Student: The nanobody covers a mostly helical surface of the bacterial cyclic di-AMP receptor A, where hydrophobic side chains lie among charged ones.

The target is: MKLIIAIVQDDDAGDLLDLLTEAGYRVTKLATTGGFLKSGNTTLIIGVEEEKINDVIKSIEVVCKKRKQVITSPSPVAGSTGVYVPYPIEVEVGGATIFVVDVDKFVRI

The starting binder is: QLQLVESGGGLVQAGGSMRLSCAASRNISKFDIGWHRQAPGKQRELVAKIDLDEIFAADSVKGRFTISRDNTKNTVYLQMNSLKVEDTAVYYCAAEFGFLKIEYWGQGTQVTVSS

The predicted pose of the binder on its target:
């Protein structure tokens, strides 16, 4: 038995959790804020049998792949009008940090 | 949880064209998306799919059918040109996440090609 610890962006965590749960994996979501790795990340803990590790890792890669996304951000209005002009910006989203850990003992009470 | 709804089917004369649409209830950019069809008395067969950026079309429709998607509208299209009577079938939209063996299917839309 292995434990996968996946640190992903908040925006990707919901999709990943839904897919893994639908596929029958035991997944626990830890709500995290910045600190050790990145601000605004979610940590998922996934219990997995060794033969399934690659399937899970590949699934995380598909869902959390780094990509560029266009969002609408309120632009600062330089002037006295108070007119608010939506401004498209391109941001990079995605990425994941994945640890695969051996489970020495598993006990359920 | 992902719902797929097909539209655009109907009756068309041989040699004509038709475009099918598949509207998804959520973002489908992470899924392999495809069209299948089932003629009366036959097994369901893959017609065309988008796997990542790679497009596949069955030999029977190659050069006549084109699959595309608009991720901003969560919609997949099948453009069918030079239609033949043997293209008559119920056409189904399907979304797959193969690494996790997840698939979703639409209800299907009838395409009837008359001579």
């Amino acid at each position: 038995m292995k434990l996968i610890i996946a640190i992903v962006q908040d925006d990707d965590a919901g999709d990943l959790l839904d897919l893994l749960t639908e596929a029958g994996y035991r997944v626990t979501k830890l709500a995290t804020t910045g600190g050790f790795l990145k601000s605004g990340n979610t940590t998922l803990i996934i219990g997995v049998e060794e033969e399934k590790i690659n399937d899970v890792i590949k699934s995380i890669e598909v869902v959390c792949k780094k990509r560029k996304q266009v969002i609408t951000s309120p632009s600062p209005v330089a002037g006295s009008t108070g007119v608010y002009v939506p401004y498209p910006i391109e941001v990079e989203v995605g990425g994941a940090t994945i640890f695969v850990v051996d489970v020495d003992k598993f006990v359920r009470i | 949880q992902l719902q797929l709804v097909e539209s655009g089917g109907g009756l068309v004369q041989a040699g004509g064209s038709m475009r099918l649409s598949c509207a998804a209830s959520r973002n489908i950019s992470k899924f392999d998306i495809g069209w299948h069809r089932q003629a009366p008395g036959k097994q369901r067969e893959l017609v065309a799919k988008i796997d990542l950026d790679e497009i596949f079309a069955a030999d029977s429709v190659k050069g006549r059918f084109t699959i595309s998607r608009d991720n901003t509208k969560n919609t997949v299209y099948l453009q069918m040109n030079s239609l033949k009577v043997e293209d008559t079938a119920v056409y189904y939209c399907a979304a797959e996440f193969g690494f996790l063996k997840i698939e979703y299917w639409g209800q299907g839309t009838q395409v009837t090609v008359s001579s």

Tutor: Every structure and change in binding here is a prediction, not a measurement. Numbering runs sequentially along each chain, without an antibody scheme, and edits are always to the binder.

Student: Does Lys30Trp/Phe97Val/Phe99Arg/Leu100Ile improve binding, or is it a liability?

Tutor: It's a large predicted liability, so the starting design remains our reference, the best so far. There, CDR1's Lys30 hydrogen-bonds to the backbone of target Val62 and Val63, while CDR3's Phe97, Phe99 and Leu100 cover the patch around target Leu19 and Val62. The variant has no reliable placement, and no single edit can be blamed.

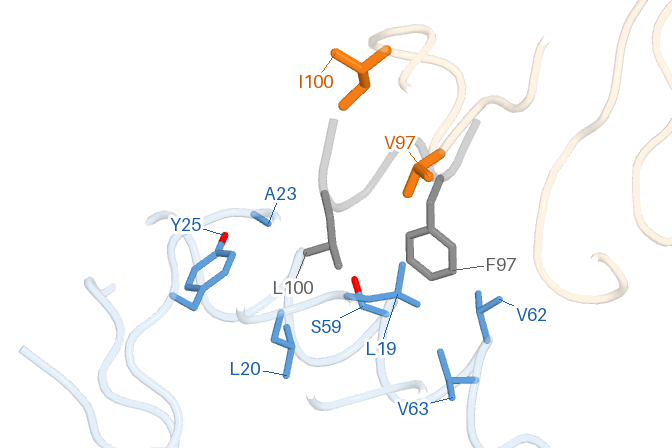
Leu100Ile and Phe97Val are laid onto the reference pose near target Leu19, Tyr25 and Val62, with old side chains gray, new ones orange and target residues blue. The close-ups each come from a single predicted structure, whose polar contacts are dashed; the text counts only contacts that most of the models share.

Student: Does Ile102Val make this a weaker binder?

Tutor: Yes, it's predicted to be far weaker. Ile102 in CDR3 rests against target Leu19, Glu22 and Ala23. Valine, one carbon smaller, may fall short of them, though its placement is uncertain.

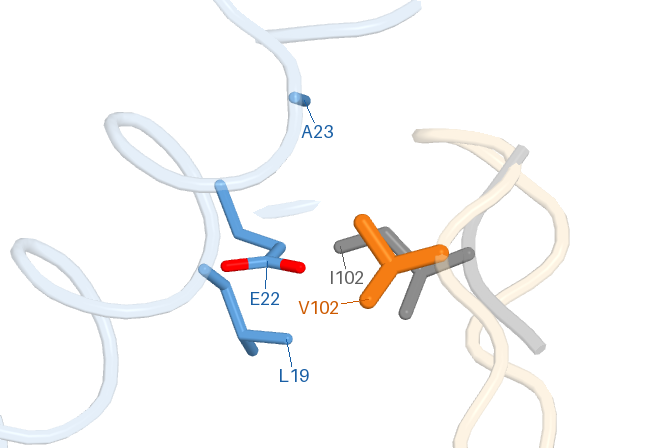
Ile102Val is shown beside target Leu19, Glu22 and Ala23.

Student: Any binding penalty from Leu100Ile alone?

Tutor: Yes, a large computed penalty. Leu100 nestles among target Leu19, Leu20, Ala23, Tyr25 and Ser59, and with isoleucine no clear binding mode emerges. Isoleucine is the same size but branches nearer the backbone, which suggests that shape matters here.

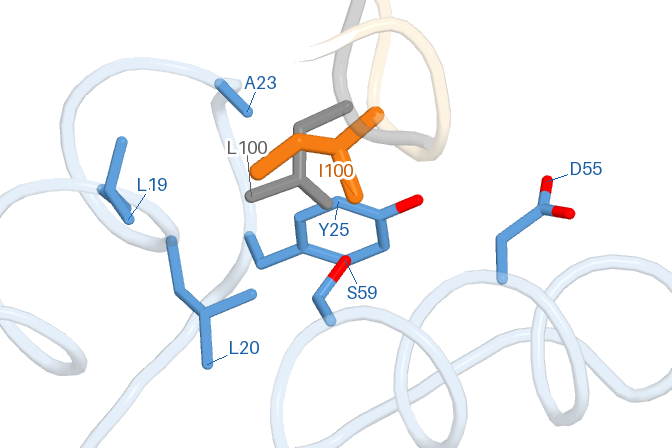
Leu100Ile is shown among target Leu19, Leu20, Ala23 and Tyr25.

Student: Does Tyr104Glu help or hurt?

Tutor: It's expected to hurt badly. Tyr104 in CDR3 lies against target Glu22 and hydrogen-bonds to it. The variant's geometry is unresolved, but replacing the ring with a carboxylate would plausibly repel that glutamate.

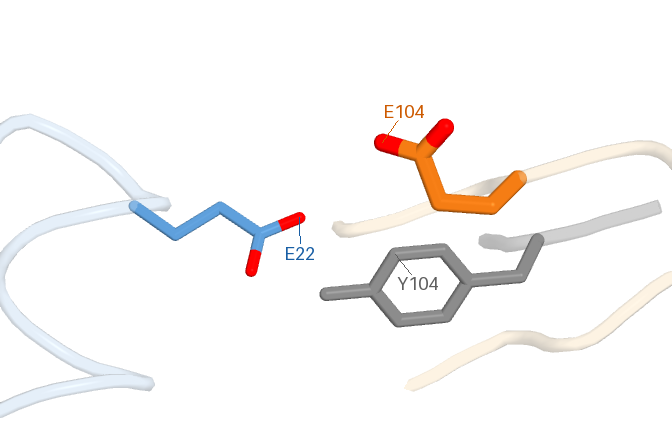
Tyr104Glu is shown beside target Glu22.

Student: Does Ala57Tyr weaken binding?

Tutor: No, predicted binding is about the same. Neither residue at this CDR2 position touches the target consistently, and the reference keeps alanine.

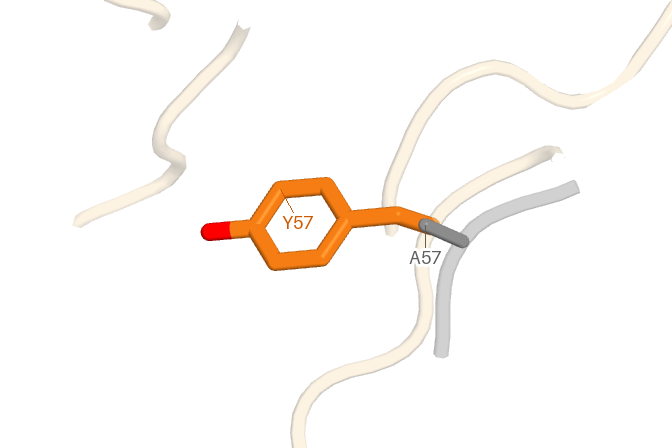
Ala57Tyr is shown with no target residue nearby.

Student: Any penalty from Ile102Thr?

Tutor: Yes, modelled binding is weaker, and the complex is uncertain. Threonine is smaller and brings a hydroxyl where isoleucine meets target Leu19 and Ala23, probably a poor match for those nonpolar side chains.

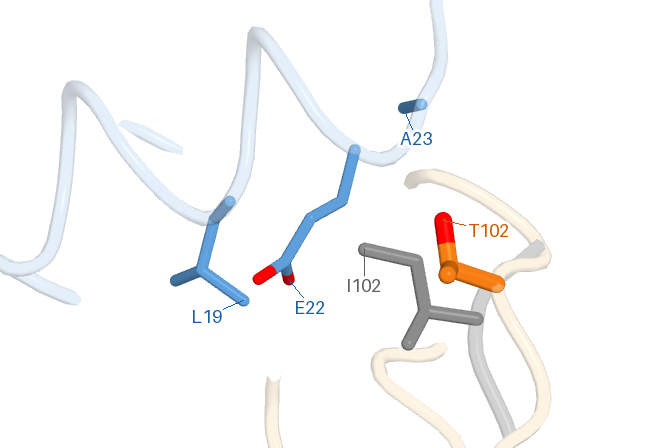
Ile102Thr is shown with target Leu19, Glu22 and Ala23.

Student: Is Ile102Ser an improvement or a liability?

Tutor: A large predicted liability, without a dependable bound structure. Serine is polar and smaller still, so it presumably gives up most of isoleucine's contact with that target helix.

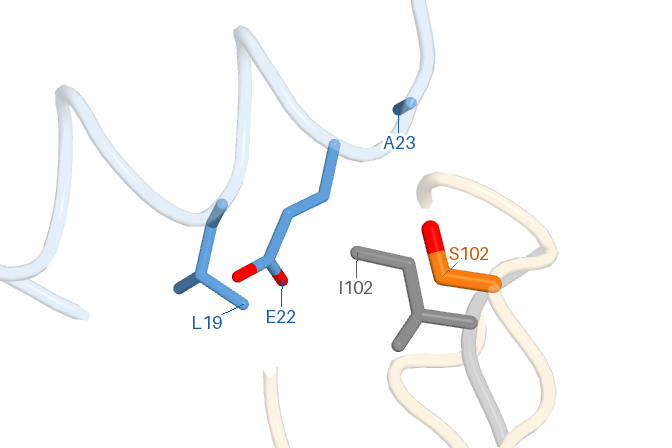
Ile102Ser is shown near target Leu19, Glu22 and Ala23.

Student: Does Lys30Phe make the binder weaker?

Tutor: No, stronger by prediction, and this variant becomes the reference. Lysine's hydrogen bonds to the target backbone go, but so does a positive charge near target Arg67. The ring settles against target Asp15, Leu19 and Val63, and binder Asn27 gains a hydrogen bond to that aspartate. Better burial and less repulsion may both contribute.

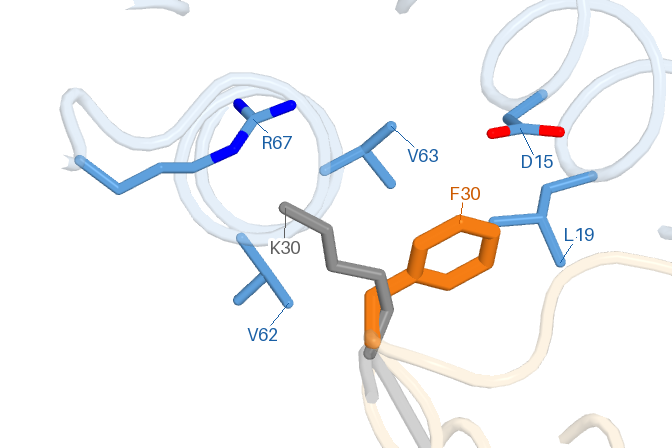
Lys30Phe is shown with target Asp15, Leu19, Val62, Val63 and Arg67.

Student: Any penalty from Leu100Phe?

Tutor: Yes, a heavy one is predicted, with no convincing placement. The rigid ring may be too bulky for leucine's niche beside target Leu20 and Tyr25.

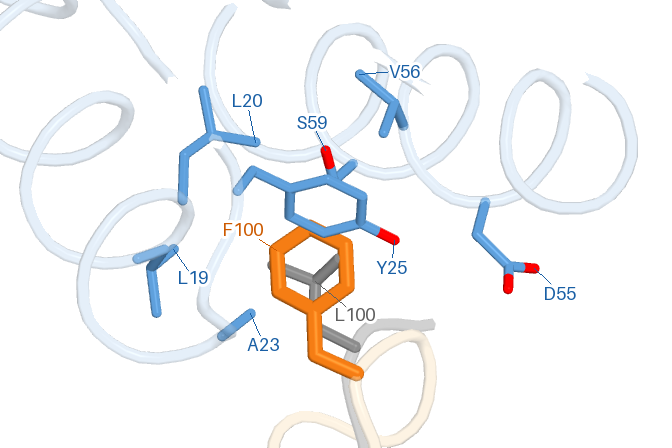
Leu100Phe is shown among target Leu19, Leu20, Tyr25 and Ser59.

Student: Does Phe97Leu improve binding or harm it?

Tutor: It greatly harms computed binding. Phe97 spans target Leu19 on one helix and Ser59, Val62 and Val63 on another. Leucine is hydrophobic too, but may be too small to bridge them; its own contacts can't be established.

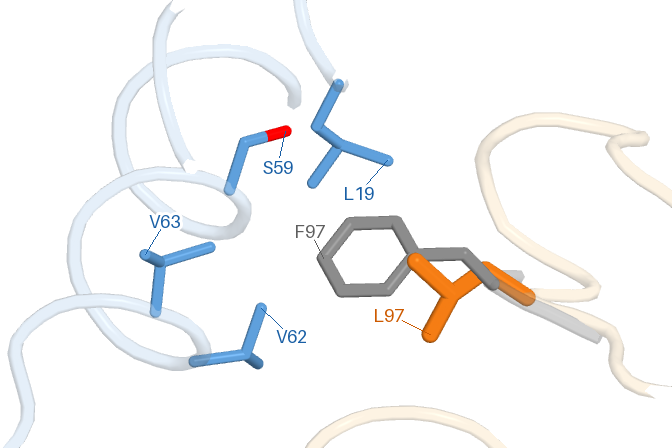
Phe97Leu is shown with target Leu19, Ser59, Val62 and Val63.

Student: Does Arg26Leu/Phe31Leu/Phe99Asp/Tyr104Val weaken binding?

Tutor: Yes, predicted binding falls sharply, and the orientation is unclear. In the reference, CDR1's Arg26 forms a salt bridge with target Asp18, and binder Phe31 touches target Leu19. Binder Phe99 leans on target Lys58 and Val62, while binder Tyr104 hydrogen-bonds to target Glu22. A charge pair and three rings go at once, so their costs can't be separated.

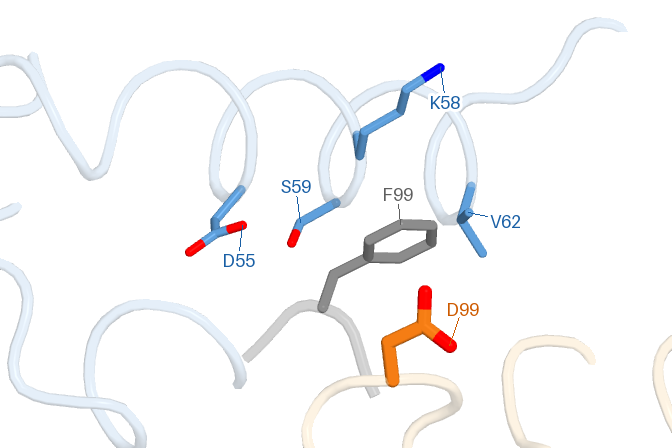
Phe99Asp is laid onto the reference pose near target Asp55, Lys58 and Val62.

Student: Any penalty from Ile102Leu?

Tutor: None; it's a predicted bonus and joins the reference. With binder Phe30 in place, isoleucine contacts only target Leu19, whereas leucine also reaches Glu22 and Ala23. Binder Gln1 gains a backbone hydrogen bond to target Glu22 as well. Branching farther out seems to fit this helix better.

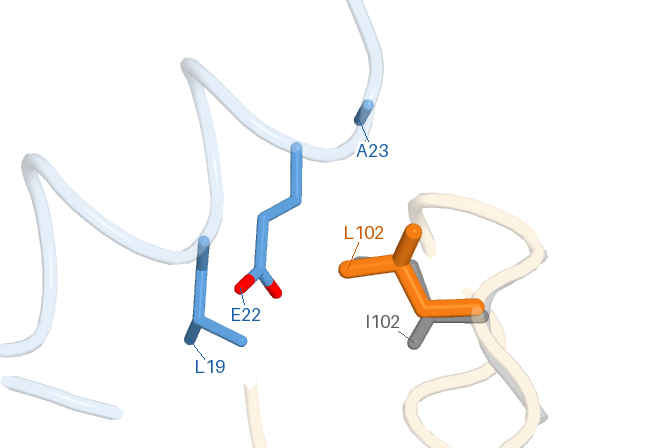
Ile102Leu is shown beside target Leu19, Glu22 and Ala23.

Student: Does Ile33Val help or hurt?

Tutor: Neither; it's modelled as roughly neutral and isn't kept. This CDR1 position makes no lasting target contact with either side chain.

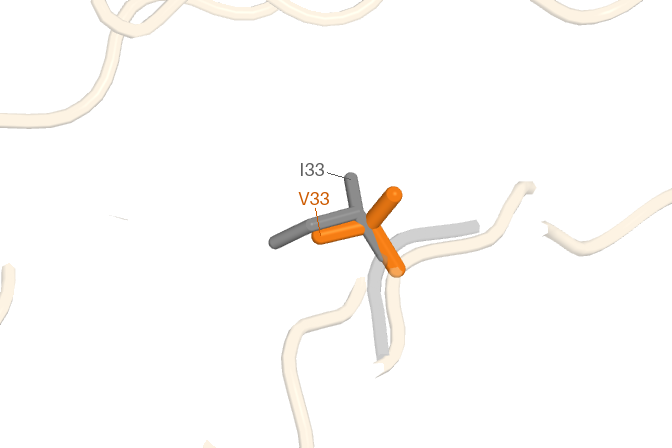
Ile33Val is shown with no target residue close by.

Student: Does Asp32Val/Leu52Gly/Gly98Pro/Phe99Pro make a weaker binder?

Tutor: No, a stronger one is predicted, and all four edits enter the reference. Binder Pro99 keeps phenylalanine's contact with target Lys58 and trades target Val62 for Ser59. Positions 32 in CDR1, 52 in CDR2 and 98 in CDR3 have no consistent target contact before or after. Adjacent prolines might stiffen CDR3 in a useful shape, but the contacts don't explain the gain, and no edit is isolated.

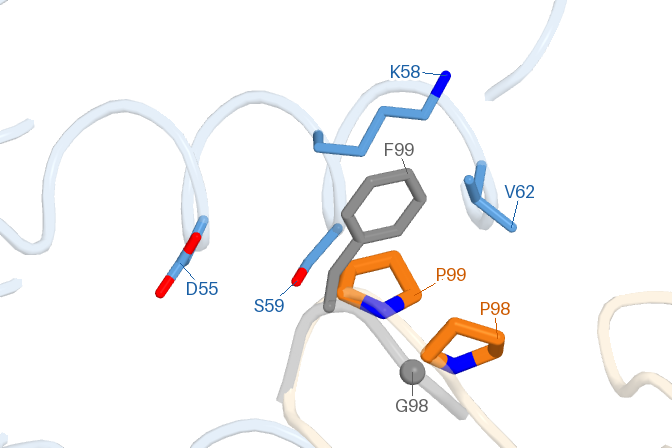
Phe99Pro and Gly98Pro are shown near target Asp55, Lys58, Ser59 and Val62.

Student: Any penalty from Phe97Ser?

Tutor: Yes, a large predicted one. Serine only grazes target Leu19 and loses Ser59, Val62 and Val63, probably leaving a gap. A new packing contact between binder Asn27 and target Asp15 doesn't make up for it.

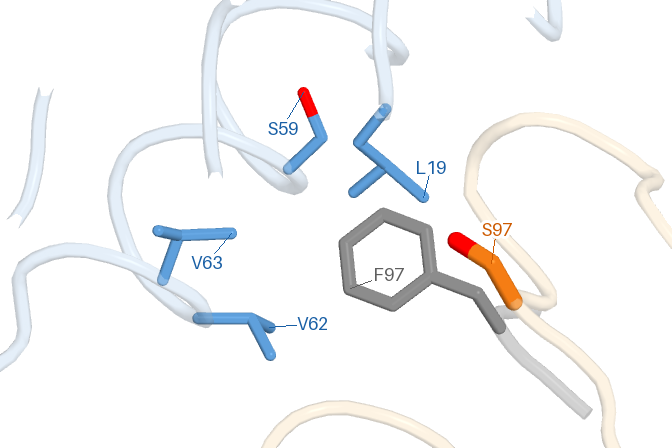
Phe97Ser is shown with target Leu19, Ser59, Val62 and Val63.

Student: Is Phe56Asp an improvement or a liability?

Tutor: Neither; expected binding hardly changes, and the reference stands. This CDR2 position doesn't engage the target steadily either way, although binder Phe30 loses a contact with target Val62.

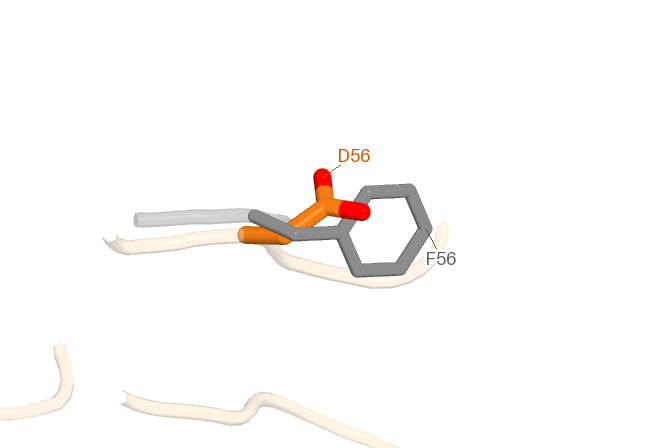
Phe56Asp is shown with no target residue in range.

Student: Does Arg26Phe/Asn27Asp/Leu100Trp/Leu102Val weaken binding?

Tutor: Yes, it's predicted to be far weaker, with no trustworthy complex. The edits remove the charge paired with target Asp18 and turn target Asp15's hydrogen-bond partner into a like charge. Tryptophan may also crowd the niche by target Tyr25, and valine may not reach target Ala23. Any of these could contribute.

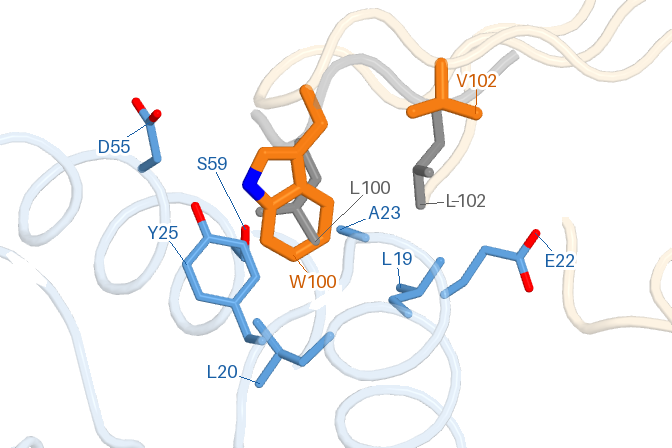
Leu100Trp and Leu102Val are laid onto the reference pose near target Leu19, Glu22, Ala23 and Tyr25.

Student: Which design is best overall?

Tutor: The one carrying Lys30Phe/Asp32Val/Leu52Gly/Gly98Pro/Phe99Pro/Ile102Leu. It is predicted to bind far better than the start, with a confidently modelled interface.

Its sequence is: QLQLVESGGGLVQAGGSMRLSCAASRNISFFVIGWHRQAPGKQRELVAKIDGDEIFAADSVKGRFTISRDNTKNTVYLQMNSLKVEDTAVYYCAAEFPPLKLEYWGQGTQVTVSS

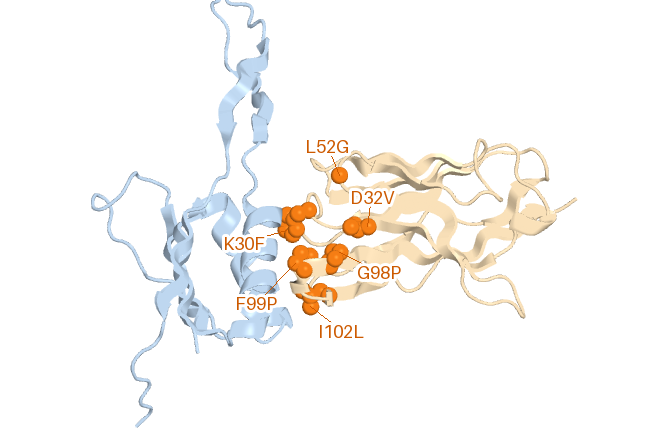
The final complex shows the target in pale blue and the binder in pale orange, with changed side chains as orange spheres.

Student: What does this target want from a binder?

Tutor: The predictions favor closely fitted hydrophobic side chains around target Leu19: phenylalanines at binder positions 30 and 97, and leucines at 100 and 102. Binder Phe31 joins that cluster and Pro99 lies alongside, while binder Arg26 and Asn27 pair with target Asp18 and Asp15, respectively, though none of those four is tested alone.

The predictions argue against shrinking binder position 97, putting isoleucine or a ring at 100, and using small or polar residues at 102. They also disfavor glutamate at 104, although the tyrosine there isn't among the final design's contacts. Shape seems to matter as well as hydrophobicity, since leucine outranks its isomer isoleucine at both 100 and 102.